# Fitting a nanobody to a LuxR family regulator

The surface this nanobody covers is mostly helical, a mix of hydrophobic side chains, polar amides and charged groups. It belongs to a LuxR family transcriptional regulator from Phascolarctobacterium succinatutens, and the sequence used may be just one domain of that protein. Every structure and binding outcome here is computed rather than measured.

Target sequence: MEKAIEKKLESVDPDSYQMFIDNLATLTPKEEDIFNLYVQGCSTKDIISQLGITENTLKYHNKNIYSKLGVKTRKELLQYIELMRNAEH

Starting nanobody: QVQLVESGGGLVRTGGSLRLSCAASGSISSINFFKWYRQAPGLQREWIATIFRYTPPIYASSVEGRFTGSRENEETVYLYLNNLEPEDTAVYYCEVFILRQRGFYWGQGTQVTVSS

This is the structural model for those sequences.
């Protein structure tokens, strides 16, 4: 598991990661709340419950977050969050 | 230059209570969340609670119902430890996430010891 994470970190496109980092400042307050729950490790089901929103409302916000951060899927978002966490080590 | 200081640990009897605090200082942008972890001797760190700015706290199942997190202000949170048991003995650590600084920061921990 740790080796696989380190390998993924080494293979990430530096320009794409920098776009993710640079565009964090563009998130709206609602998008930050959702992003923070992803950083905590919450599932989409947890996020829906925590925020008292619908699945469709979360899909709407996720689409905007993904677009701003240059990712296409939740998996990619979570991968970049993990990279950001490990960069402080 | 973010510094975190945990405090409020100590020695307490089984069934007792403590209030831990985590205070952040230095060049701080808005803190997105505070996390509490603990580490007993010889074990890996265990996540126990996360306290967000605007959404309710969440807890690990091992402490839910006994531990309560609250936010004092933008830079300080409390963790109330109730009905303590010897297995709660550990060093308790605070971590913060600051999105605008792209950073995760840790404190040095505070010792909690629960005697039988």
């Amino acid at each position: 598991m740790e080796k696989a994470i380190e390998k993924k970190l080494e293979s990430v496109d530096p320009d794409s990661y920098q776009m993710f980092i640079d565009n964090l400042a563009t998130l709206t307050p609602k998008e930050e709340d959702i992003f923070n729950l992803y950083v905590q490790g919450c599932s989409t089901k947890d996020i829906i419950s925590q925020l008292g929103i619908t699945e469709n409302t979360l899909k709407y916000h996720n689409k905007n977050i993904y677009s701003k951060l240059g990712v296409k899927t939740r998996k990619e978002l979570l991968q970049y969050i993990e990279l950001m966490r490990n960069a402080e080590h | 230059q973010v510094q975190l200081v945990e405090s409020g640990g100590g020695l307490v009897r089984t069934g007792g209570s403590l209030r831990l605090s985590c205070a952040a200082s230095g060049s701080i942008s808005s803190i997105n969340f505070f996390k509490w972890y603990r580490q007993a001797p010889g074990l890996q760190r265990e996540w126990i609670a996360t306290i967000f700015r605007y959404t309710p706290p969440i807890y690990a199942s091992s402490v839910e119902g006994r531990f309560t997190g609250s936010r004092e202000n933008e830079e300080t949170v409390y963790l109330y430890l109730n009905n303590l048991e010897p297995e709660d003995t550990a060093v308790y650590y605070c971590e913060v996430f600051i999105l605008r600084q792209r950073g995760f920061y840790w404190g040095q921990g505070t010792q909690v010891t629960v005697s039988s």

Residues are numbered sequentially along each chain, not by an antibody scheme. In the starting model, the nanobody's first binding loop, CDR1, meets target Asn36, Val39 and Gln40. CDR2 covers target Leu37, Gln40 and Gln50, while CDR3 stretches from target Ile21 across Phe35 and Val39 to Met84 and Arg85. Each candidate makes one or more replacements in the nanobody, always starting from the best design so far.

1. Tyrosine in place of Glu95, at the base of CDR3, is predicted to be strongly deleterious. The glutamate forms a salt bridge with target Arg85, and with tyrosine the nanobody cannot be placed reliably on the target. A bulky, uncharged ring is probably a poor substitute for that charge pairing, and Glu95 stays.

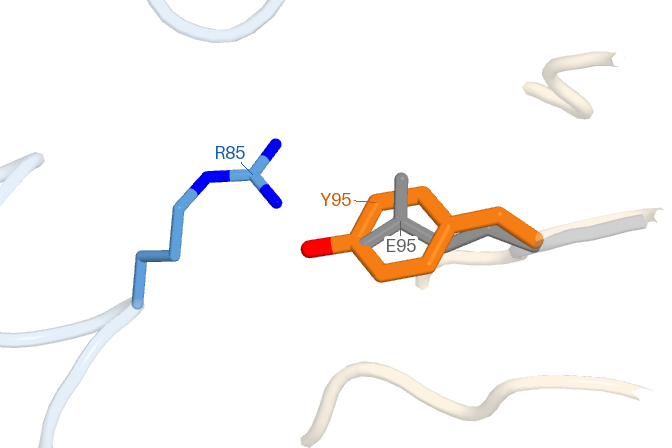
Tyrosine in place of Glu95, overlaid on the earlier pose beside target Arg85, with the old side chain gray, the new one orange and the target blue. Each close-up shows one of several predicted models, with close polar atoms joined by dashes; the text follows the consensus of the predictions, so the two can differ.

2. Lysine in place of Pro56, in CDR2, gives higher predicted affinity. Both residues hydrogen-bond to target Gln50 through the backbone, but lysine also rests against it. Its long, flexible side chain may supply packing that the compact proline cannot. This becomes the best design so far.

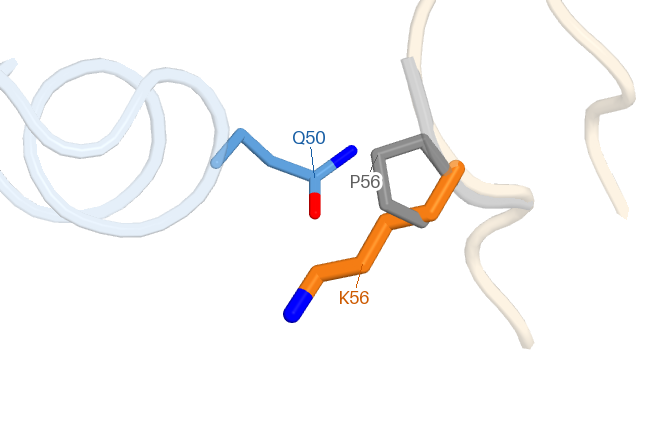
Lysine in place of Pro56, next to target Gln50.

3. With proline in place of Phe104, in CDR3, predicted affinity is much lower. The phenyl ring lies against target Val39, Met84 and Arg85, whereas the proline version yields no trustworthy complex. Proline likely gives up that broad hydrophobic contact and may also distort the backbone. Phe104 is retained.

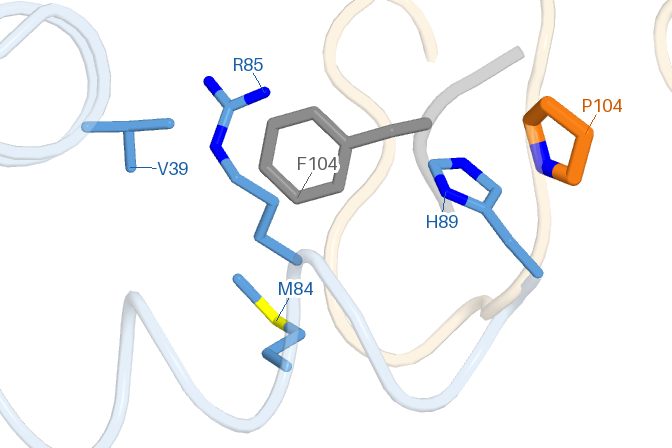
Proline in place of Phe104, overlaid on the earlier pose near target Val39, Met84 and Arg85.

4. Methionine in place of Ile58, in CDR2, is predicted to be beneficial. Isoleucine touches target Gln40, while methionine lies against target Cys42 and Gln50, and binder Thr55 gains contact with target Leu51. An unbranched, flexible side chain seems to settle better here. Met58 is carried forward with Lys56.

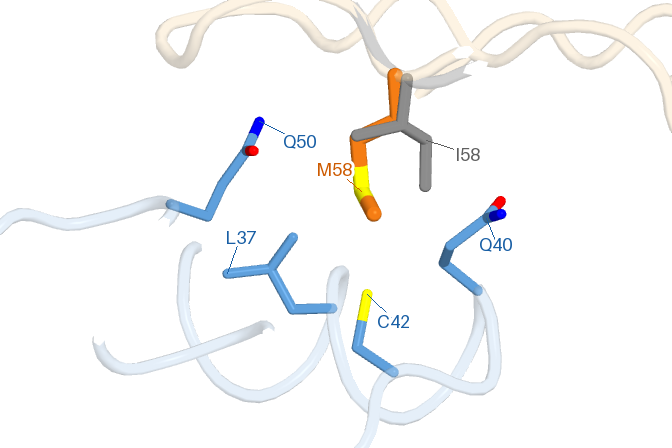
Methionine in place of Ile58, among target Leu37, Gln40, Cys42 and Gln50.

5. Tryptophan in place of Phe52 in CDR2, with serine in place of Arg102 and leucine in place of Gly103 in CDR3, is predicted to be strongly deleterious. Beforehand, Phe52 covers target Asn36, Leu37 and Gln40, Arg102 engages target Ile21, Leu24 and Met84, and Gly103 grazes target Glu88. Afterward, no dependable binding arrangement emerges. Crowding or lost packing could be responsible, and the set is dropped.

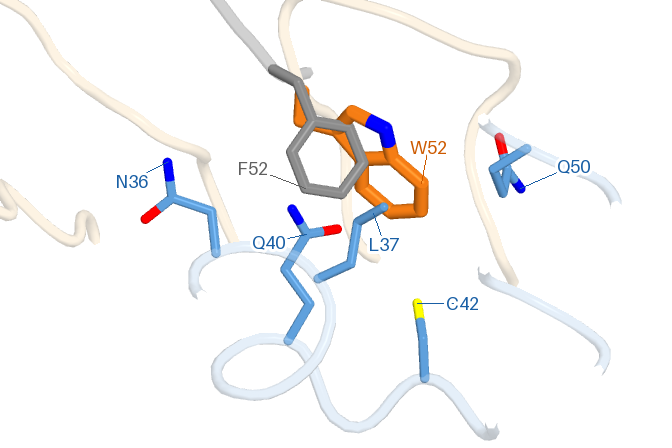
Tryptophan in place of Phe52, near target Asn36, Leu37 and Gln40.

6. This candidate has methionine in place of Phe33 in CDR1, plus valine in place of Phe97 and tyrosine in place of Phe104 in CDR3. Predicted affinity is far lower. The original rings all meet target Val39, and those in CDR3 also touch target Met84. The altered nanobody has no convincing position, perhaps because this aromatic cluster is disrupted. The phenylalanines stay.

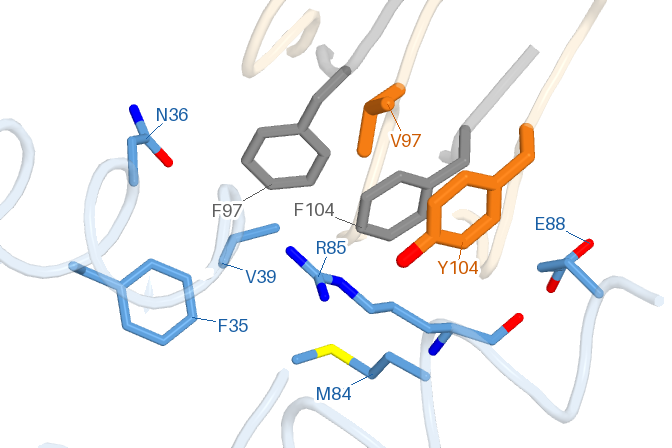
Tyrosine in place of Phe104 and valine in place of Phe97, near target Phe35, Val39 and Met84.

7. Glutamate in place of Lys56, threonine in place of Leu99 and tyrosine in place of Phe104 together lower predicted affinity sharply. Lys56 normally meets target Gln50, Leu99 in CDR3 lies on target Leu24, Glu32 and Phe35, and Phe104 covers the area around target Met84. The new complex is too uncertain to interpret. Added polarity over hydrophobic surface is one possible cause, the charge reversal another, and nothing is kept.

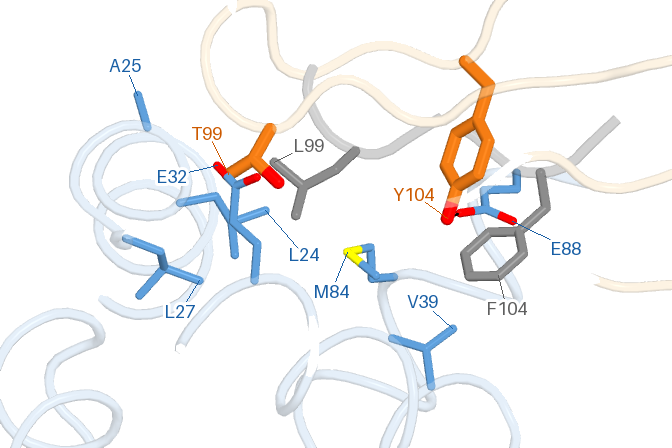
Threonine in place of Leu99 and tyrosine in place of Phe104, near target Leu24, Glu32, Val39 and Met84.

8. Histidine in place of Tyr54, in CDR2, is predicted to be neutral. Tyrosine only brushes target Asp33, while histidine sits against it and forms a hydrogen bond. That bond may do little more than repay the cost of displacing water from the polar groups. The best design so far is unchanged.

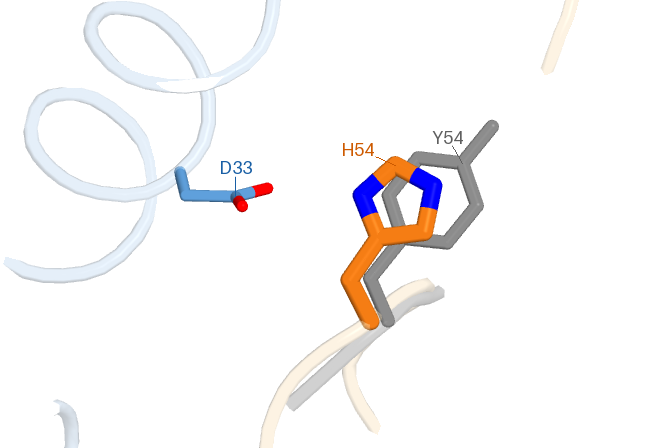
Histidine in place of Tyr54, beside target Asp33.

9. Arginine in place of Ser30, in CDR1, leaves predicted affinity about the same. Serine has no lasting contact, whereas arginine forms a salt bridge with target Glu32. Binder Asn32 also gains a hydrogen bond to that glutamate, and binder Phe33 reaches target Asn36. The added contacts do not explain the flat result, and Ser30 remains.

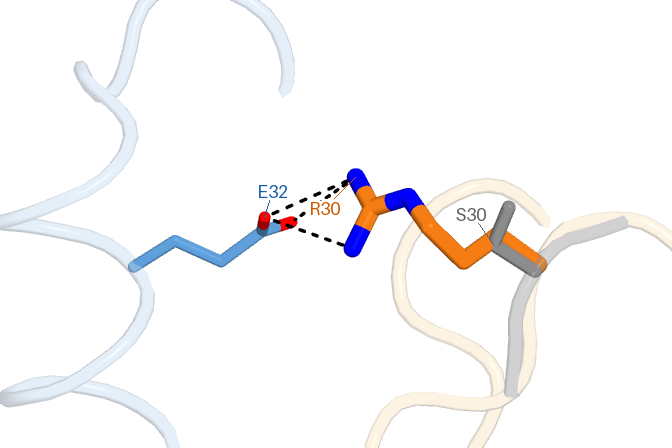
Arginine in place of Ser30, beside target Glu32.

10. Tryptophan in place of Phe33, asparagine in place of Phe97 and arginine in place of Gly103 are together predicted to be highly deleterious. The original phenylalanines share target Val39, with Phe97 also against target Phe35 and Met84. No reliable complex is found for the candidate. A small amide may suit that hydrophobic patch poorly, although the bulkier replacements could also be responsible. All are discarded.

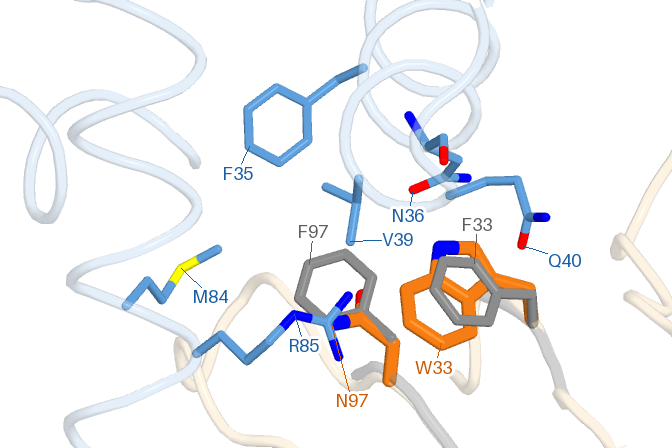
Asparagine in place of Phe97 and tryptophan in place of Phe33, overlaid on the earlier pose near target Phe35, Val39 and Met84.

11. With isoleucine in place of Gly103, predicted affinity is much lower. Either residue only skims target Glu88, but elsewhere binder Phe97 loses target Phe35 and binder Thr55 loses target Leu51. A side chain that branches close to the backbone may reshape CDR3 and shift the wider interface. Glycine stays.

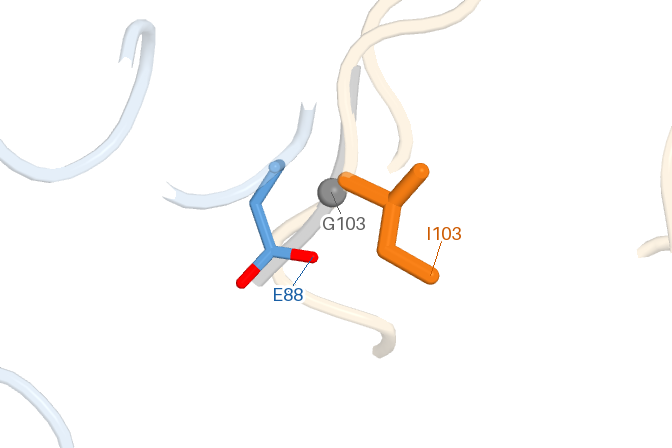
Isoleucine in place of Gly103, near target Glu88.

12. Alanine in place of Gly103 is predicted to be neutral. Glycine's glancing touch on target Glu88 gives way to no consistent contact. Set beside isoleucine, this suggests that the position accepts a methyl group more readily than branched bulk. The candidate is not adopted.

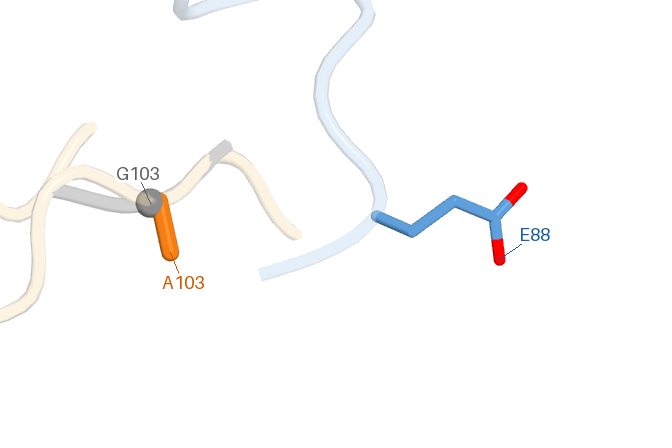
Alanine in place of Gly103, near target Glu88.

13. Methionine in place of Phe97 is predicted to be deleterious. The ring spans target Phe35, Val39 and Met84, but methionine keeps only Met84. Hydrogen bonds from binder Asn32 to target Asn36 and from binder Arg102 to the backbone of target Ile21 also disappear. New contacts, including a salt bridge between binder Arg53 and target Glu32, apparently do not compensate. The ring's shape seems to matter beyond its hydrophobicity, and Phe97 is kept.

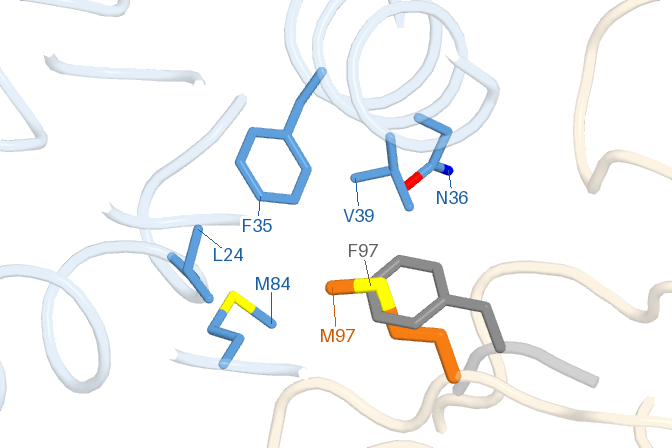
Methionine in place of Phe97, among target Phe35, Val39 and Met84.

14. Aspartate in place of Asn32 in CDR1, histidine in place of Tyr54 and alanine in place of Gly103 together raise predicted affinity. Aspartate preserves the hydrogen bond and packing with target Asn36, despite the like charge of nearby target Glu32. Histidine again bonds to target Asp33, and alanine now touches target His89. The latter two replacements are each neutral alone and aspartate is never tried alone, so the gain could come from aspartate or from the combination. All three are carried forward.

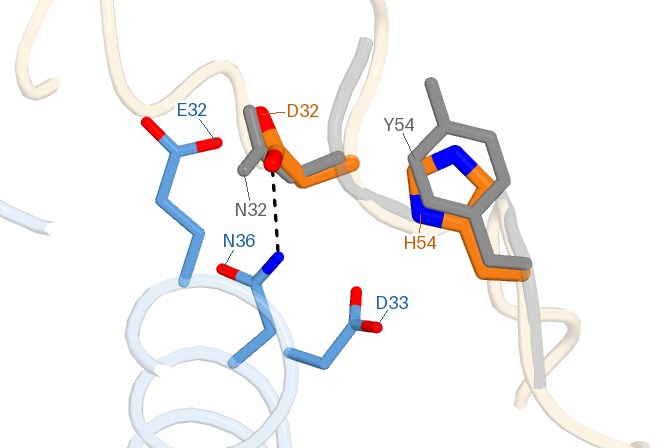
Aspartate in place of Asn32 and histidine in place of Tyr54, with target Glu32, Asp33 and Asn36.

15. Tyrosine in place of Phe33, along with leucine in place of Phe52 and isoleucine in place of Pro57 in CDR2, gives far lower predicted affinity. Tyrosine adds contact with target Gln40 and a hydrogen bond to target Arg85, leucine trades target Gln40 for Asn36, and isoleucine loses proline's faint touch on target Gln50. Binder Trp47, Thr55 and Lys56 all lose packing, which suggests that CDR2 and the adjoining framework sit less snugly. The candidate is set aside.

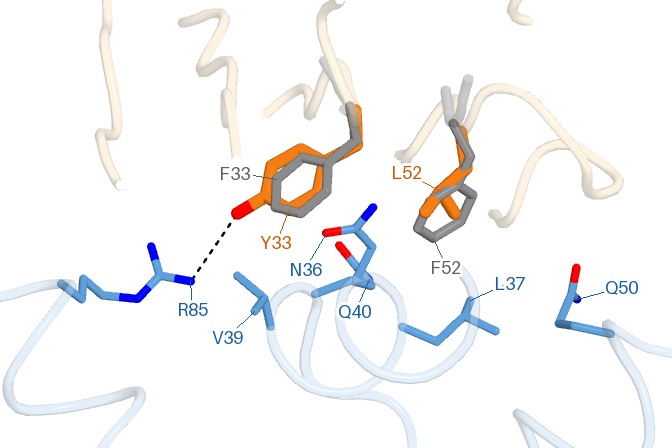
Tyrosine in place of Phe33 and leucine in place of Phe52, near target Asn36, Leu37, Gln40 and Arg85.

16. Leucine in place of Phe33, tryptophan in place of Phe52 and leucine in place of Tyr105, at the end of CDR3, are jointly predicted to be neutral. Leu33 keeps target Val39 and adds Asn36 and Gln40, while Trp52 keeps target Leu37 and exchanges Gln40 for Asp33 and Leu51. Position 105 loses a marginal contact with target His89. Packing lost at binder Thr55 and Lys56 may offset the gains, and none of the replacements is retained.

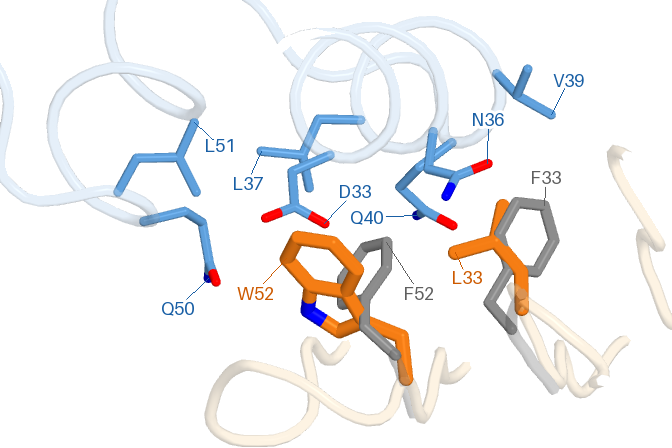
Tryptophan in place of Phe52 and leucine in place of Phe33, near target Asp33, Leu37, Val39 and Leu51.

17. Leucine in place of Phe33, on its own, leaves predicted affinity essentially unchanged. It holds on to target Val39 and adds Asn36, while binder Thr55 shifts from target Leu51 to Gln50. An aliphatic side chain appears able to do the ring's job here, but with no predicted advantage, Phe33 stays.

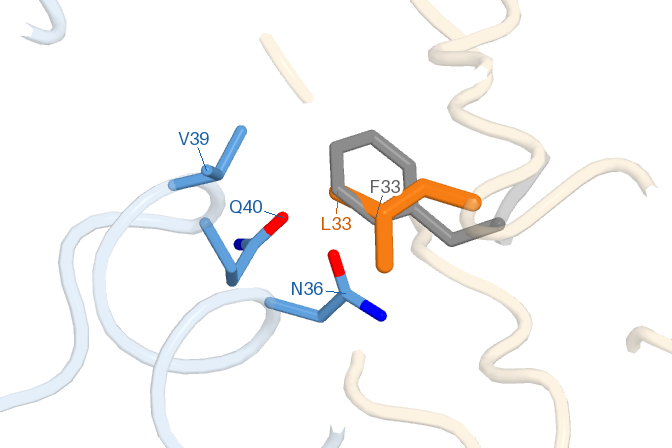
Leucine in place of Phe33, beside target Asn36, Val39 and Gln40.

18. Aspartate in place of Thr55 in CDR2, tyrosine in place of Phe97 and tryptophan in place of Ala103 are together predicted to be strongly deleterious. Thr55 had rested on target Leu51, Phe97 on target Phe35, Val39 and Met84, and Ala103 on target His89. The candidate cannot be positioned with any certainty. Polar groups against hydrophobic residues and bulk at position 103 are both plausible causes, and the set is rejected.

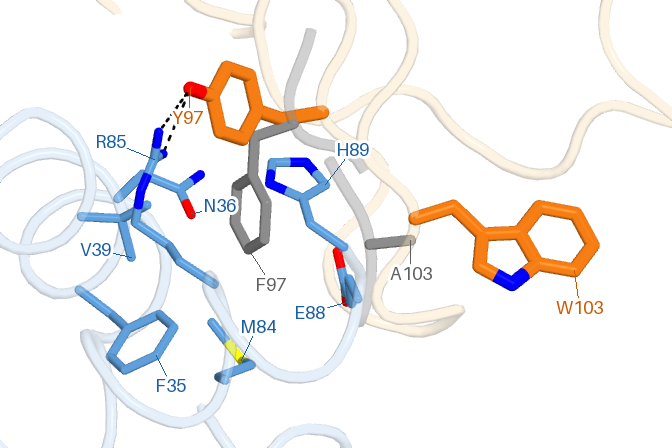
Tyrosine in place of Phe97 and tryptophan in place of Ala103, near target Phe35, Val39, Met84 and His89.

19. Glutamine in place of Thr55, glutamine in place of Met58 and alanine in place of Arg102 are predicted to be neutral overall. Gln55 adds contact with target Leu37 and Gln50 and bonds to the backbone of target Asp33. Gln58 leaves target Cys42 but hydrogen-bonds to target Gln40 and Gln50. Ala102 still touches target Ile21 and Met84, without arginine's hydrogen bond or its reach to target Leu24, and binder His54 parts from target Asp33. Gains and losses may cancel, and the best design so far stands.

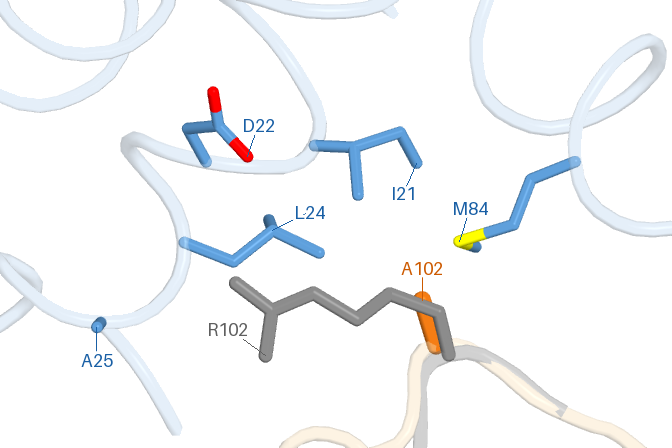
Alanine in place of Arg102, near target Ile21, Leu24 and Met84.

The best design overall is candidate 14, whose predicted affinity is far higher than that of the starting nanobody and whose interface is modelled with confidence. It differs from the start by carrying Asp32, His54, Lys56, Met58 and Ala103.

Final nanobody: QVQLVESGGGLVRTGGSLRLSCAASGSISSIDFFKWYRQAPGLQREWIATIFRHTKPMYASSVEGRFTGSRENEETVYLYLNNLEPEDTAVYYCEVFILRQRAFYWGQGTQVTVSS

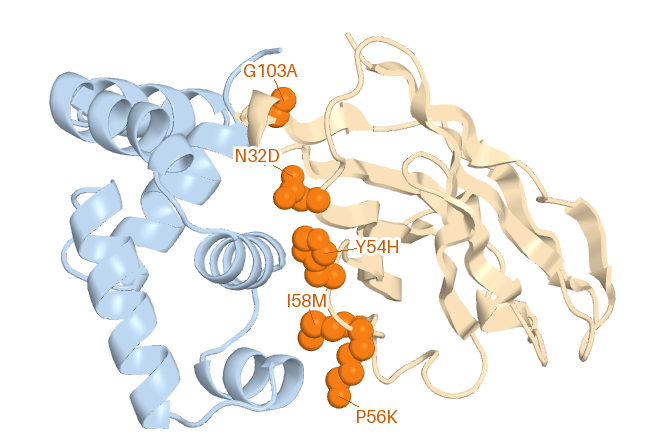
The whole final complex, with the target pale blue, the nanobody pale orange and the side chains that differ from the start as orange spheres.

Against this target, the predictions favor a hydrophobic CDR3 with an acidic anchor. Binder Phe97 and Phe104 cover the patch formed by target Phe35, Val39 and Met84, and binder Glu95 pairs with target Arg85. Single replacements support all three choices. Binder Leu99 and Arg102 extend the interface toward target Glu32 and Ile21, although their individual contributions are not isolated. At binder position 33, either phenylalanine or leucine can cover target Val39.

In CDR2, the predictions favor long, flexible side chains around target Gln50, namely binder Lys56 and Met58. Binder Phe52 covers target Leu37 and joins binder Trp47 and Thr50 around target Gln40, with tryptophan at position 52 tolerated in one combination. Binder Asp32, His54 and Ala103 are favored as a group, offering hydrogen bonds to target Asn36 and Asp33 and a small side chain beside target His89.

The same predictions argue against removing the charge at binder position 95, giving up the phenyl rings at 97 and 104, or putting a bulky residue at 103. They also caution against judging a replacement by its new hydrogen bonds or salt bridges, since these can appear without any rise in predicted affinity.